# A nanobody against a Leuconostoc MerR-type protein

The target, an HTH MerR-type domain-containing protein from Leuconostoc: MQTYSASELARIFKITKYAIRHYVDKQLLMPLKDEASGYYIFSETDLYKLYQVISFRKIGYSINSIKELLIQNDHANTFKIAEQKIQDQIDELIQIKHSIQDIIQAQTNTQLNEIYFCEKEDRFLTKIPENLLDKGYVNLLEATKTELVQLENIYYIINKNSSYVLCIAGQSDKYDYKLSSGTYACKDVLVKDEKSLNRQIEMFSNDNFIQSKLISGNSELFCYENIFKSLAYNEGTVFTIEVEL

The starting nanobody: EVQLVESGGGLVQPGGSLRLSCAASGVTLDSNFAGWFRQAPGKGREFVATHRKNKKSERTNYADSVKGRFTISRDNAGNSVYLQMNSLRAEDTAVYYCLFLVYSDSGSNLLYGYWGQGTQVTVSS

Backbone model:
């Protein structure tokens, strides 16, 4: 029966001997130990188990989770769970990509008060409950009671009747509004208060190009704080006003 | 420099038809979005029709005033956009502009807009 040293396994799998020692210390591998030399002796079974450990580590499993999966003899569910975990990571990476795109846009010289165009992915929004609103503002004390601890960005959906719906980010499987992937006309405006924001929204909606899209195209107007661009200013907040083309 | 060449405008009687064409010259555009807009004398530029296509989806939008009468289309390569205008009315009289939106850089969601020079459509008896 073929046996392997830690050095040989490290070469085969292109990992360090420290990683192999770590897996032994965590009882993911249980090799024999040669009493005369003190070195570990790995079997072909240990080599296959190391392959499994490395494979689960690549998809983000913790060592403790791998240990429990390999003790439990539920192989059919194990791979379904692994597939879902990969899909969750893909969804997370898409969100990170969107955040990086916002940073890149902020750096590529998109000037304030000028209309520009952006491609956007699907965005999912959840309505802020009425009991958390006080005259159109989020009541932070009430939000704390309901454990809404991260109201980071508020989206304002502006209906054709000039009414506002306040939203926060939602989940793709649980949302009240979906802003479809598509091409958007955008304008970034620096505002110091609600009155100046409302004036900028009115100016945007009255632009002949935009107005024709709102009226004739049945598109909705919305806005939100552009956090990264806001960091460049000591006073005021940068809002992005958008409409789908 | 990208140049958009519009054609197909002209004088037509009410109820008539025209087909507008717009093609990029000089380079192939990597554009998922093209559209037609119009500007009547003394007015701003007005949305008429848009076409968006990527590998996942294809979508057209029309202004309410032209739905059922106008049809936007693109060629297979995506470098040309067309507007078939039927049942033309006096209110359709305008300069018609094509628009292509092109990615500004690899990995960016920012788009540059390229406008044509415009083609006159006049609907008059």

The site spans a target strand (Tyr116 to Lys120), the neighboring Ser180 to Thr183, the terminal Glu244 and Leu245, and helices around Gln105 and Phe209. Numbering is sequential along each chain, without an antibody scheme. Replaced residues are always the binder's, and the partners they touch are the target's.

All structures and changes in binding here are computed, not measured. Each candidate is compared with the working design, the best up to that point.

## CDR3 and the target strand

Asn109 touches Gln101 and pairs backbones with Glu119. Before we order serine in place of Asn109, is it predicted to hurt binding?

No, it is essentially neutral, and the asparagine stays. Serine keeps the backbone pairing and trades Gln101 for a hydrogen bond to Gln105, while the binder's Arg59 gains one to Ser181. The main chain probably matters most here.

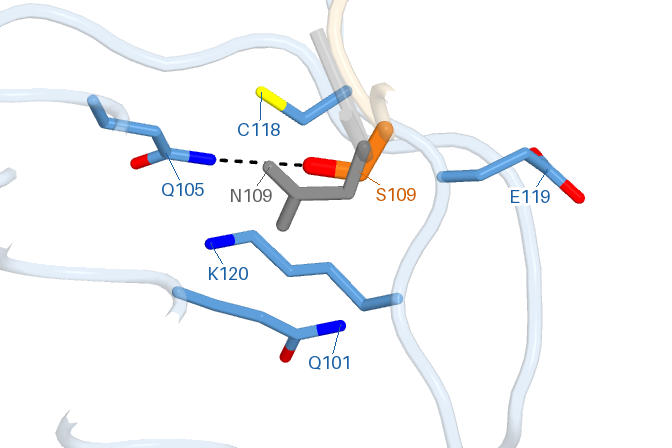
Serine in place of Asn109 near Gln101, Gln105 and Glu119, with the old side chain gray, the new one orange and target residues blue. The close-ups each come from a single predicted structure, whose polar contacts are dashed; the text goes by what most predictions agree on, which may be fewer bonds.

Arg52 and Arg59 form salt bridges with Glu119 and Glu244, respectively, and Leu111 lies along Phe117 to Glu119. With lysine at 52, tyrosine at 59 and methionine at 111, would predicted binding strengthen?

No, it would weaken sharply, so none is kept. The candidate cannot be placed reliably on the target, and the replacements cannot be judged separately.

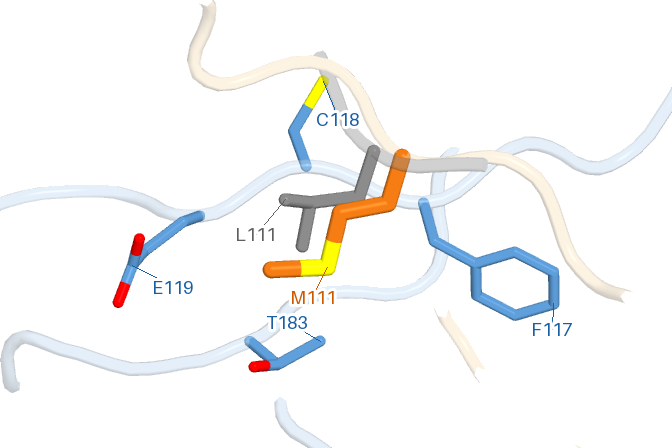
Methionine in place of Leu111, beside Phe117, Glu119 and Thr183.

Leu111 also pairs backbones with Phe117. Would isoleucine in place of Leu111 mature the predicted affinity?

No, it erodes it severely, and leucine stays. No dependable complex emerges. Since the two are equally large and hydrophobic, shape is the likely issue: isoleucine branches closer to the backbone.

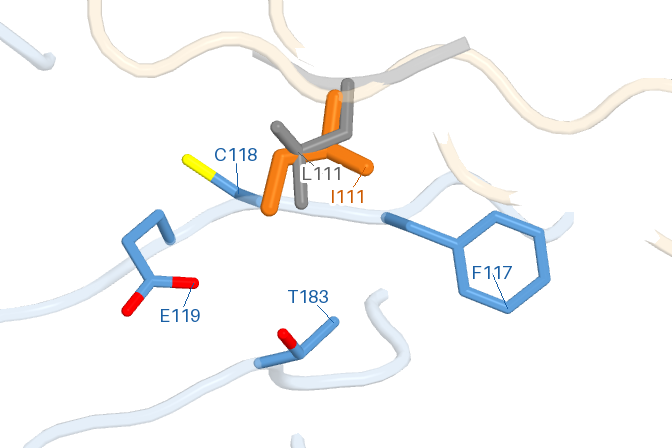
Isoleucine in place of Leu111, beside Phe117, Cys118 and Glu119.

Gly107 and Ser108 graze Ile104, and Asn109 bonds to Glu119. True or false: phenylalanine, glutamate and proline in their respective places would boost predicted affinity.

False; it falls steeply, the binding mode is uncertain, and all are dropped. Proline lacks a backbone NH and could spoil the strand pairing, though it is not tested alone.

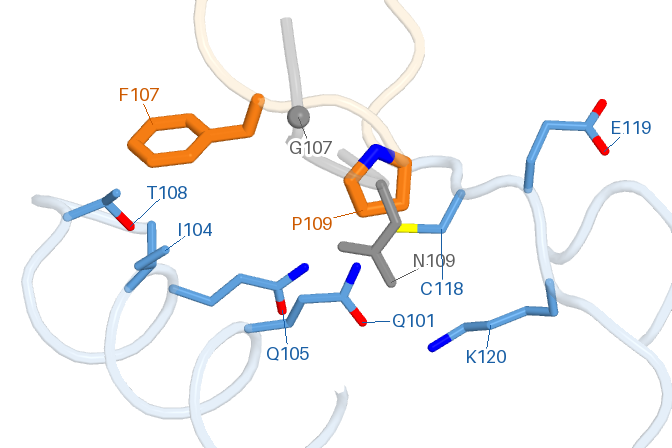
Proline at 109 and phenylalanine at 107, near Gln101, Ile104 and Glu119.

## CDR2 and the target's C-terminus

Thr50 brushes Lys213 and Leu245, Arg59 pairs with Glu244, and Tyr103 rests on Glu119. Should we expect tyrosine at 50, asparagine at 59 and histidine at 103 to hurt binding?

Yes, predicted binding suffers, and the set is discarded. Tyr50 hydrogen-bonds to Leu245's backbone and His103 still meets Glu119, but Asn59 holds no lasting contact and the binder's Phe47 no longer rests against Ser216. The lost salt bridge is one plausible cause.

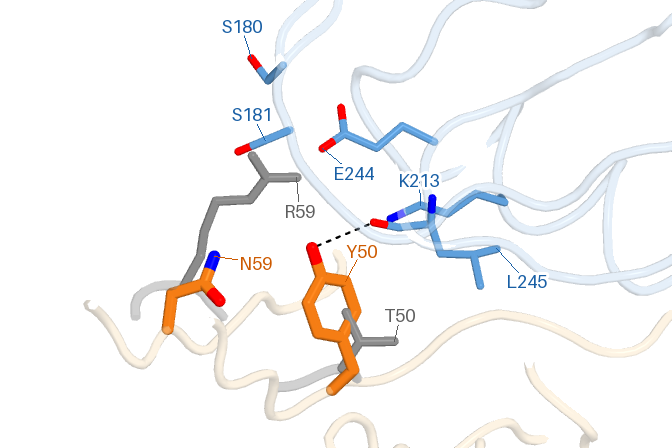
Tyrosine at 50 and asparagine at 59, near Lys213, Glu244 and Leu245.

With glutamate in place of Thr50, the light contact with Lys213 and Leu245, would modelled binding get stronger?

No, it would weaken, with no trustworthy placement, so threonine stays. Lys213 might offer a partner, but a carboxylate may sit poorly beside Leu245 and the acidic chain end.

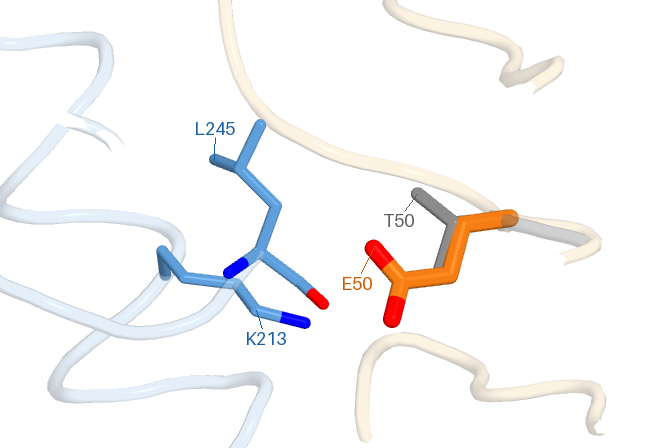
Glutamate in place of Thr50, overlaid on the working design's pose near Lys213 and Leu245.

## The loops around Thr183 and the strand

Phe33 in CDR1 covers Thr183 and Leu245, while Asn109 and Leu111 grip the strand. Would valine, leucine and lysine in their respective places mature the predicted affinity?

No, they erode it badly and are set aside. The candidate has no reliable docking, so the contacts cannot show which replacement is responsible.

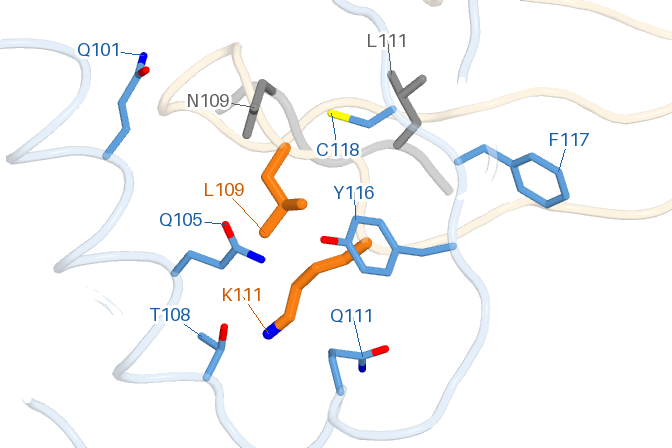
Leucine at 109 and lysine at 111, near Gln105, Tyr116 and Phe117.

True or false: serine in place of Phe33 (on Thr183 and Leu245), arginine for Gly107 (near Ile104) and isoleucine for Asn109 (on Gln101 and Glu119) would raise predicted affinity.

False; it drops heavily, and none is retained. The complex is unresolved. Losing the aromatic ring may contribute, but the CDR3 changes confound it.

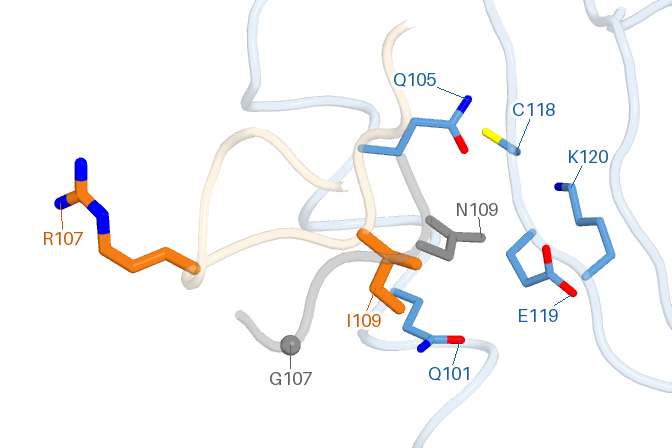
Isoleucine at 109 and arginine at 107, overlaid on the working design's pose near Gln101, Gln105 and Glu119.

Before we order tyrosine in place of Leu111, which lies against Phe117 to Glu119, is it predicted to hurt?

Yes, greatly, and leucine remains. No convincing arrangement appears. As with isoleucine, the space may not accept a different shape.

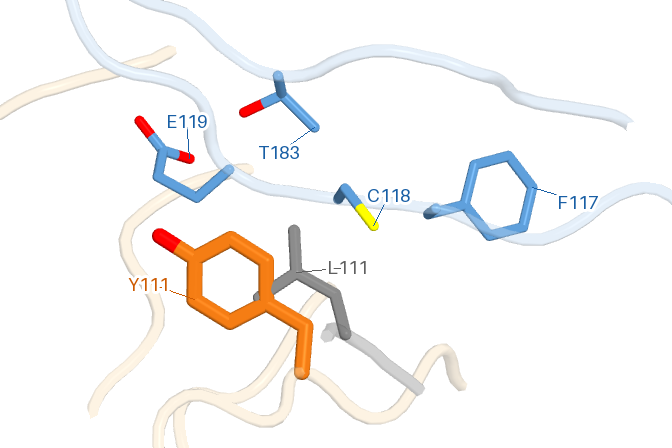
Tyrosine in place of Leu111, overlaid on the working design's pose near Phe117, Glu119 and Thr183.

Arg52 meets Glu119 and Gly182, Ser108 skims Ile104, and Leu110 leans on Tyr116. With glutamate, tyrosine and isoleucine in their respective places, would predicted binding strengthen?

No, it would be much weaker, with no settled placement, and all are rejected. Glu52 could repel Glu119, though that effect is not isolated.

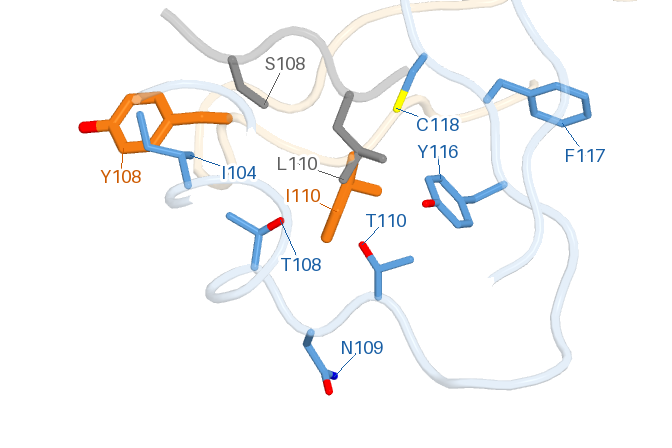
Isoleucine at 110 and tyrosine at 108, overlaid on the working design's pose near Ile104 and Tyr116.

Would valine alone in place of Phe33, over Thr183 and Leu245, mature the predicted affinity?

No, it erodes it sharply, and phenylalanine stays. The docking becomes unreliable, probably because valine is too small to cover this patch. This replacement could by itself explain the earlier loss in the candidate that included it.

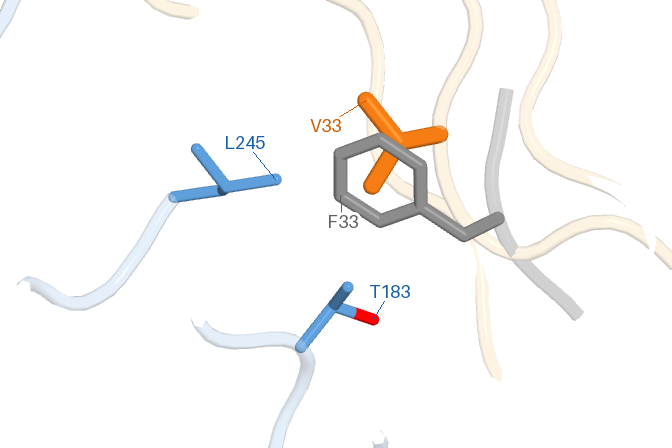
Valine in place of Phe33, beside Thr183 and Leu245.

True or false: isoleucine in place of that same Phe33, arginine for Thr50 (near Lys213 and Leu245) and serine for Gly107 (near Ile104) would boost predicted affinity.

False; it falls a long way, and none is kept. No credible complex forms. The result fits a need for the ring at 33, without proving it.

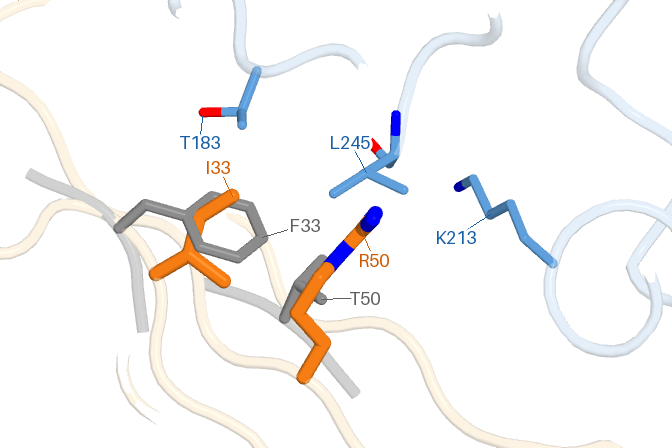
Isoleucine at 33 and arginine at 50, near Thr183, Lys213 and Leu245.

Arg52 and Arg59 bridge to Glu119 and Glu244, and Leu110 touches Tyr116. Should we expect lysine for both arginines, with glycine for Leu110, to hurt binding?

Yes, predicted binding suffers severely, and the set is dropped. The placement is uncertain despite the conserved charges. Lysine's shorter reach or glycine's flexibility could be responsible.

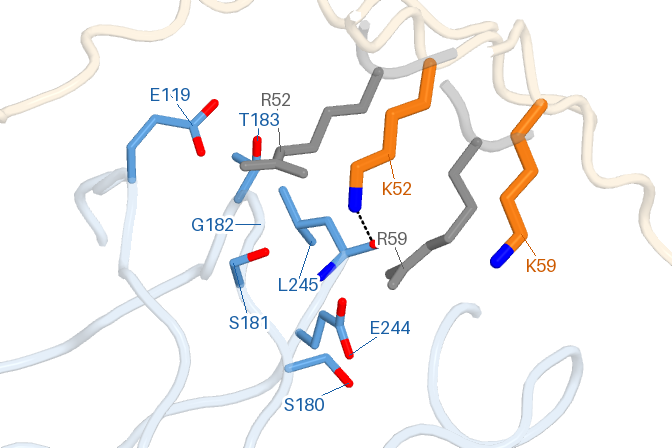
Lysines at 52 and 59, near Glu119, Ser181 and Glu244.

With arginine in place of Leu111, alongside Phe117 to Glu119, would modelled binding get stronger?

No, it would weaken drastically, with no dependable pose, so leucine stays. Even with Glu119 nearby, a long charged side chain seems a poor match for this snug position.

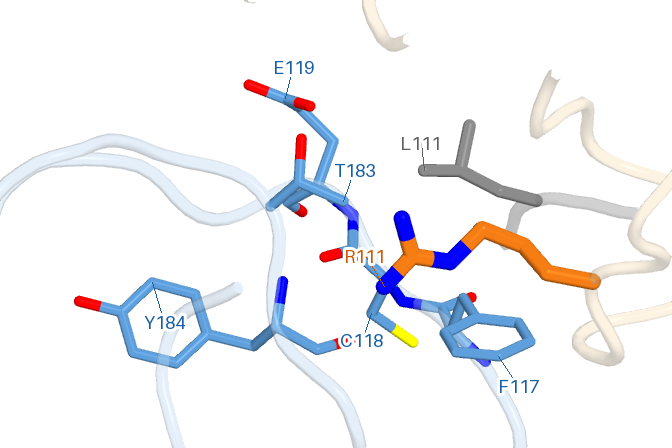
Arginine in place of Leu111, overlaid on the working design's pose near Phe117, Glu119 and Thr183.

## Around Glu119 and Phe117

Arg52 meets Glu119 and Gly182, while Ser104 and Gly113 in CDR3 have no lasting partner. Would tyrosine, isoleucine and proline in their respective places mature the predicted affinity?

Yes, and this candidate becomes the working design. Tyr52 hydrogen-bonds to Glu119 and still touches Gly182, Pro113 rests on Phe117, and Ile104 remains unengaged. The binder's Asn32 and Arg59 gain hydrogen bonds to Glu119 and Ser181, and Leu110 reaches Gln105. Proline may both add contact and stiffen the loop, but the three share the credit.

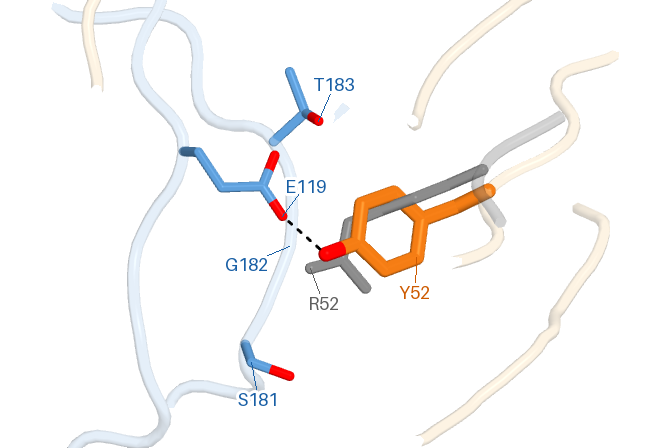
Tyrosine in place of Arg52, beside Glu119, Ser181 and Gly182.

Tyr52 now lies against Glu119 and Gly182. True or false: arginine back in its place would boost predicted affinity.

False; it stays level, and tyrosine is retained. Arginine restores the salt bridge and hydrogen-bonds to Ser181 and Thr183, but the binder's Asn32 loses its bond to Glu119 and Leu111 its contact with Thr183. The previous gain therefore probably owes more to Pro113, Ile104 or both.

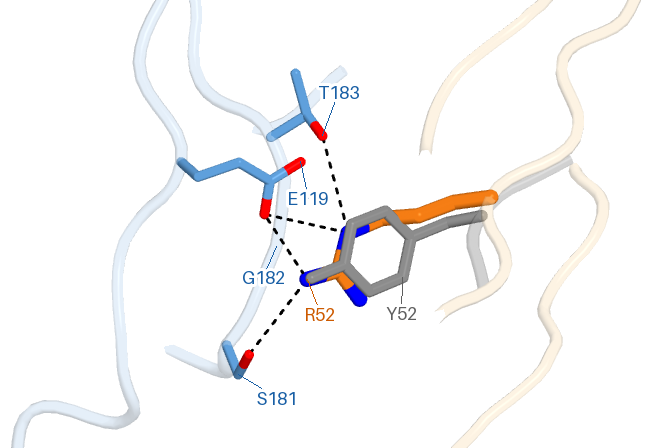
Arginine in place of Tyr52, beside Glu119, Ser181 and Thr183.

Leu101 in CDR3 touches Phe117. Before we order phenylalanine in place of Leu101, is it predicted to hurt?

No, it actually helps, and is carried forward. The ring keeps Phe117 and also reaches Thr183 and Leu245, apparently filling out the patch that the binder's Phe33 covers. Asn32 also settles against Glu119, and Tyr52 adds contact with Ser181 and a hydrogen bond to Gly182's backbone.

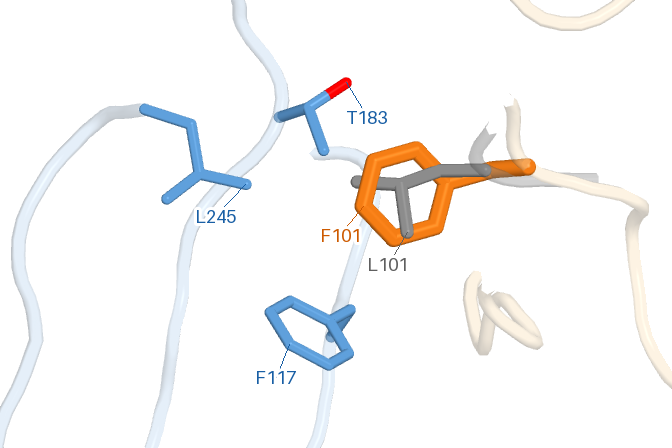
Phenylalanine in place of Leu101, beside Phe117, Thr183 and Leu245.

## What the target asks of a binder

The best design carries Tyr52, Phe101, Ile104 and Pro113. It is predicted to bind far better than the start, with moderate confidence in its interface.

Its sequence: EVQLVESGGGLVQPGGSLRLSCAASGVTLDSNFAGWFRQAPGKGREFVATHYKNKKSERTNYADSVKGRFTISRDNAGNSVYLQMNSLRAEDTAVYYCLFFVYIDSGSNLLYPYWGQGTQVTVSS

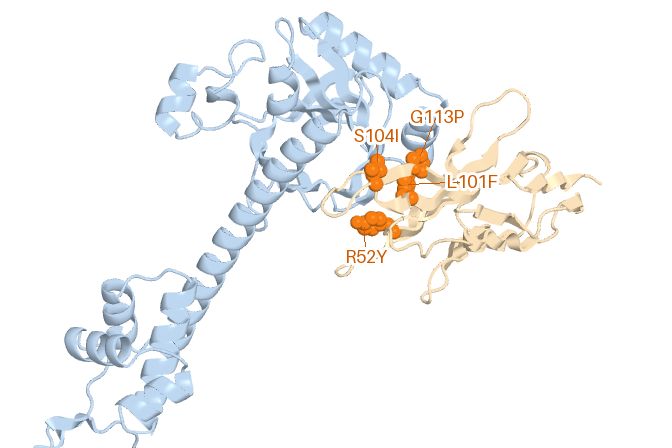
The whole final complex, with the target pale blue, the binder pale orange and side chains that differ from the start as orange spheres.

The predictions favor aromatic rings at binder positions 33 and 101 over the target's Thr183 and Leu245, and leucine at 111, with backbone pairing from 109 and 111 to the target strand. Position 109 accepts asparagine or serine, and 52 accepts tyrosine or arginine as a partner for Glu119. Pro113 against Phe117 and Arg59 against Glu244 look worth keeping, though neither is tested alone. The framework's Phe37, Phe47, Asp64 and Trp115, never varied, hold the target from Phe209 to Gly217.

The predictions disfavor shrinking Phe33, putting glutamate at 50, and replacing Leu111, even with so close a relative as isoleucine.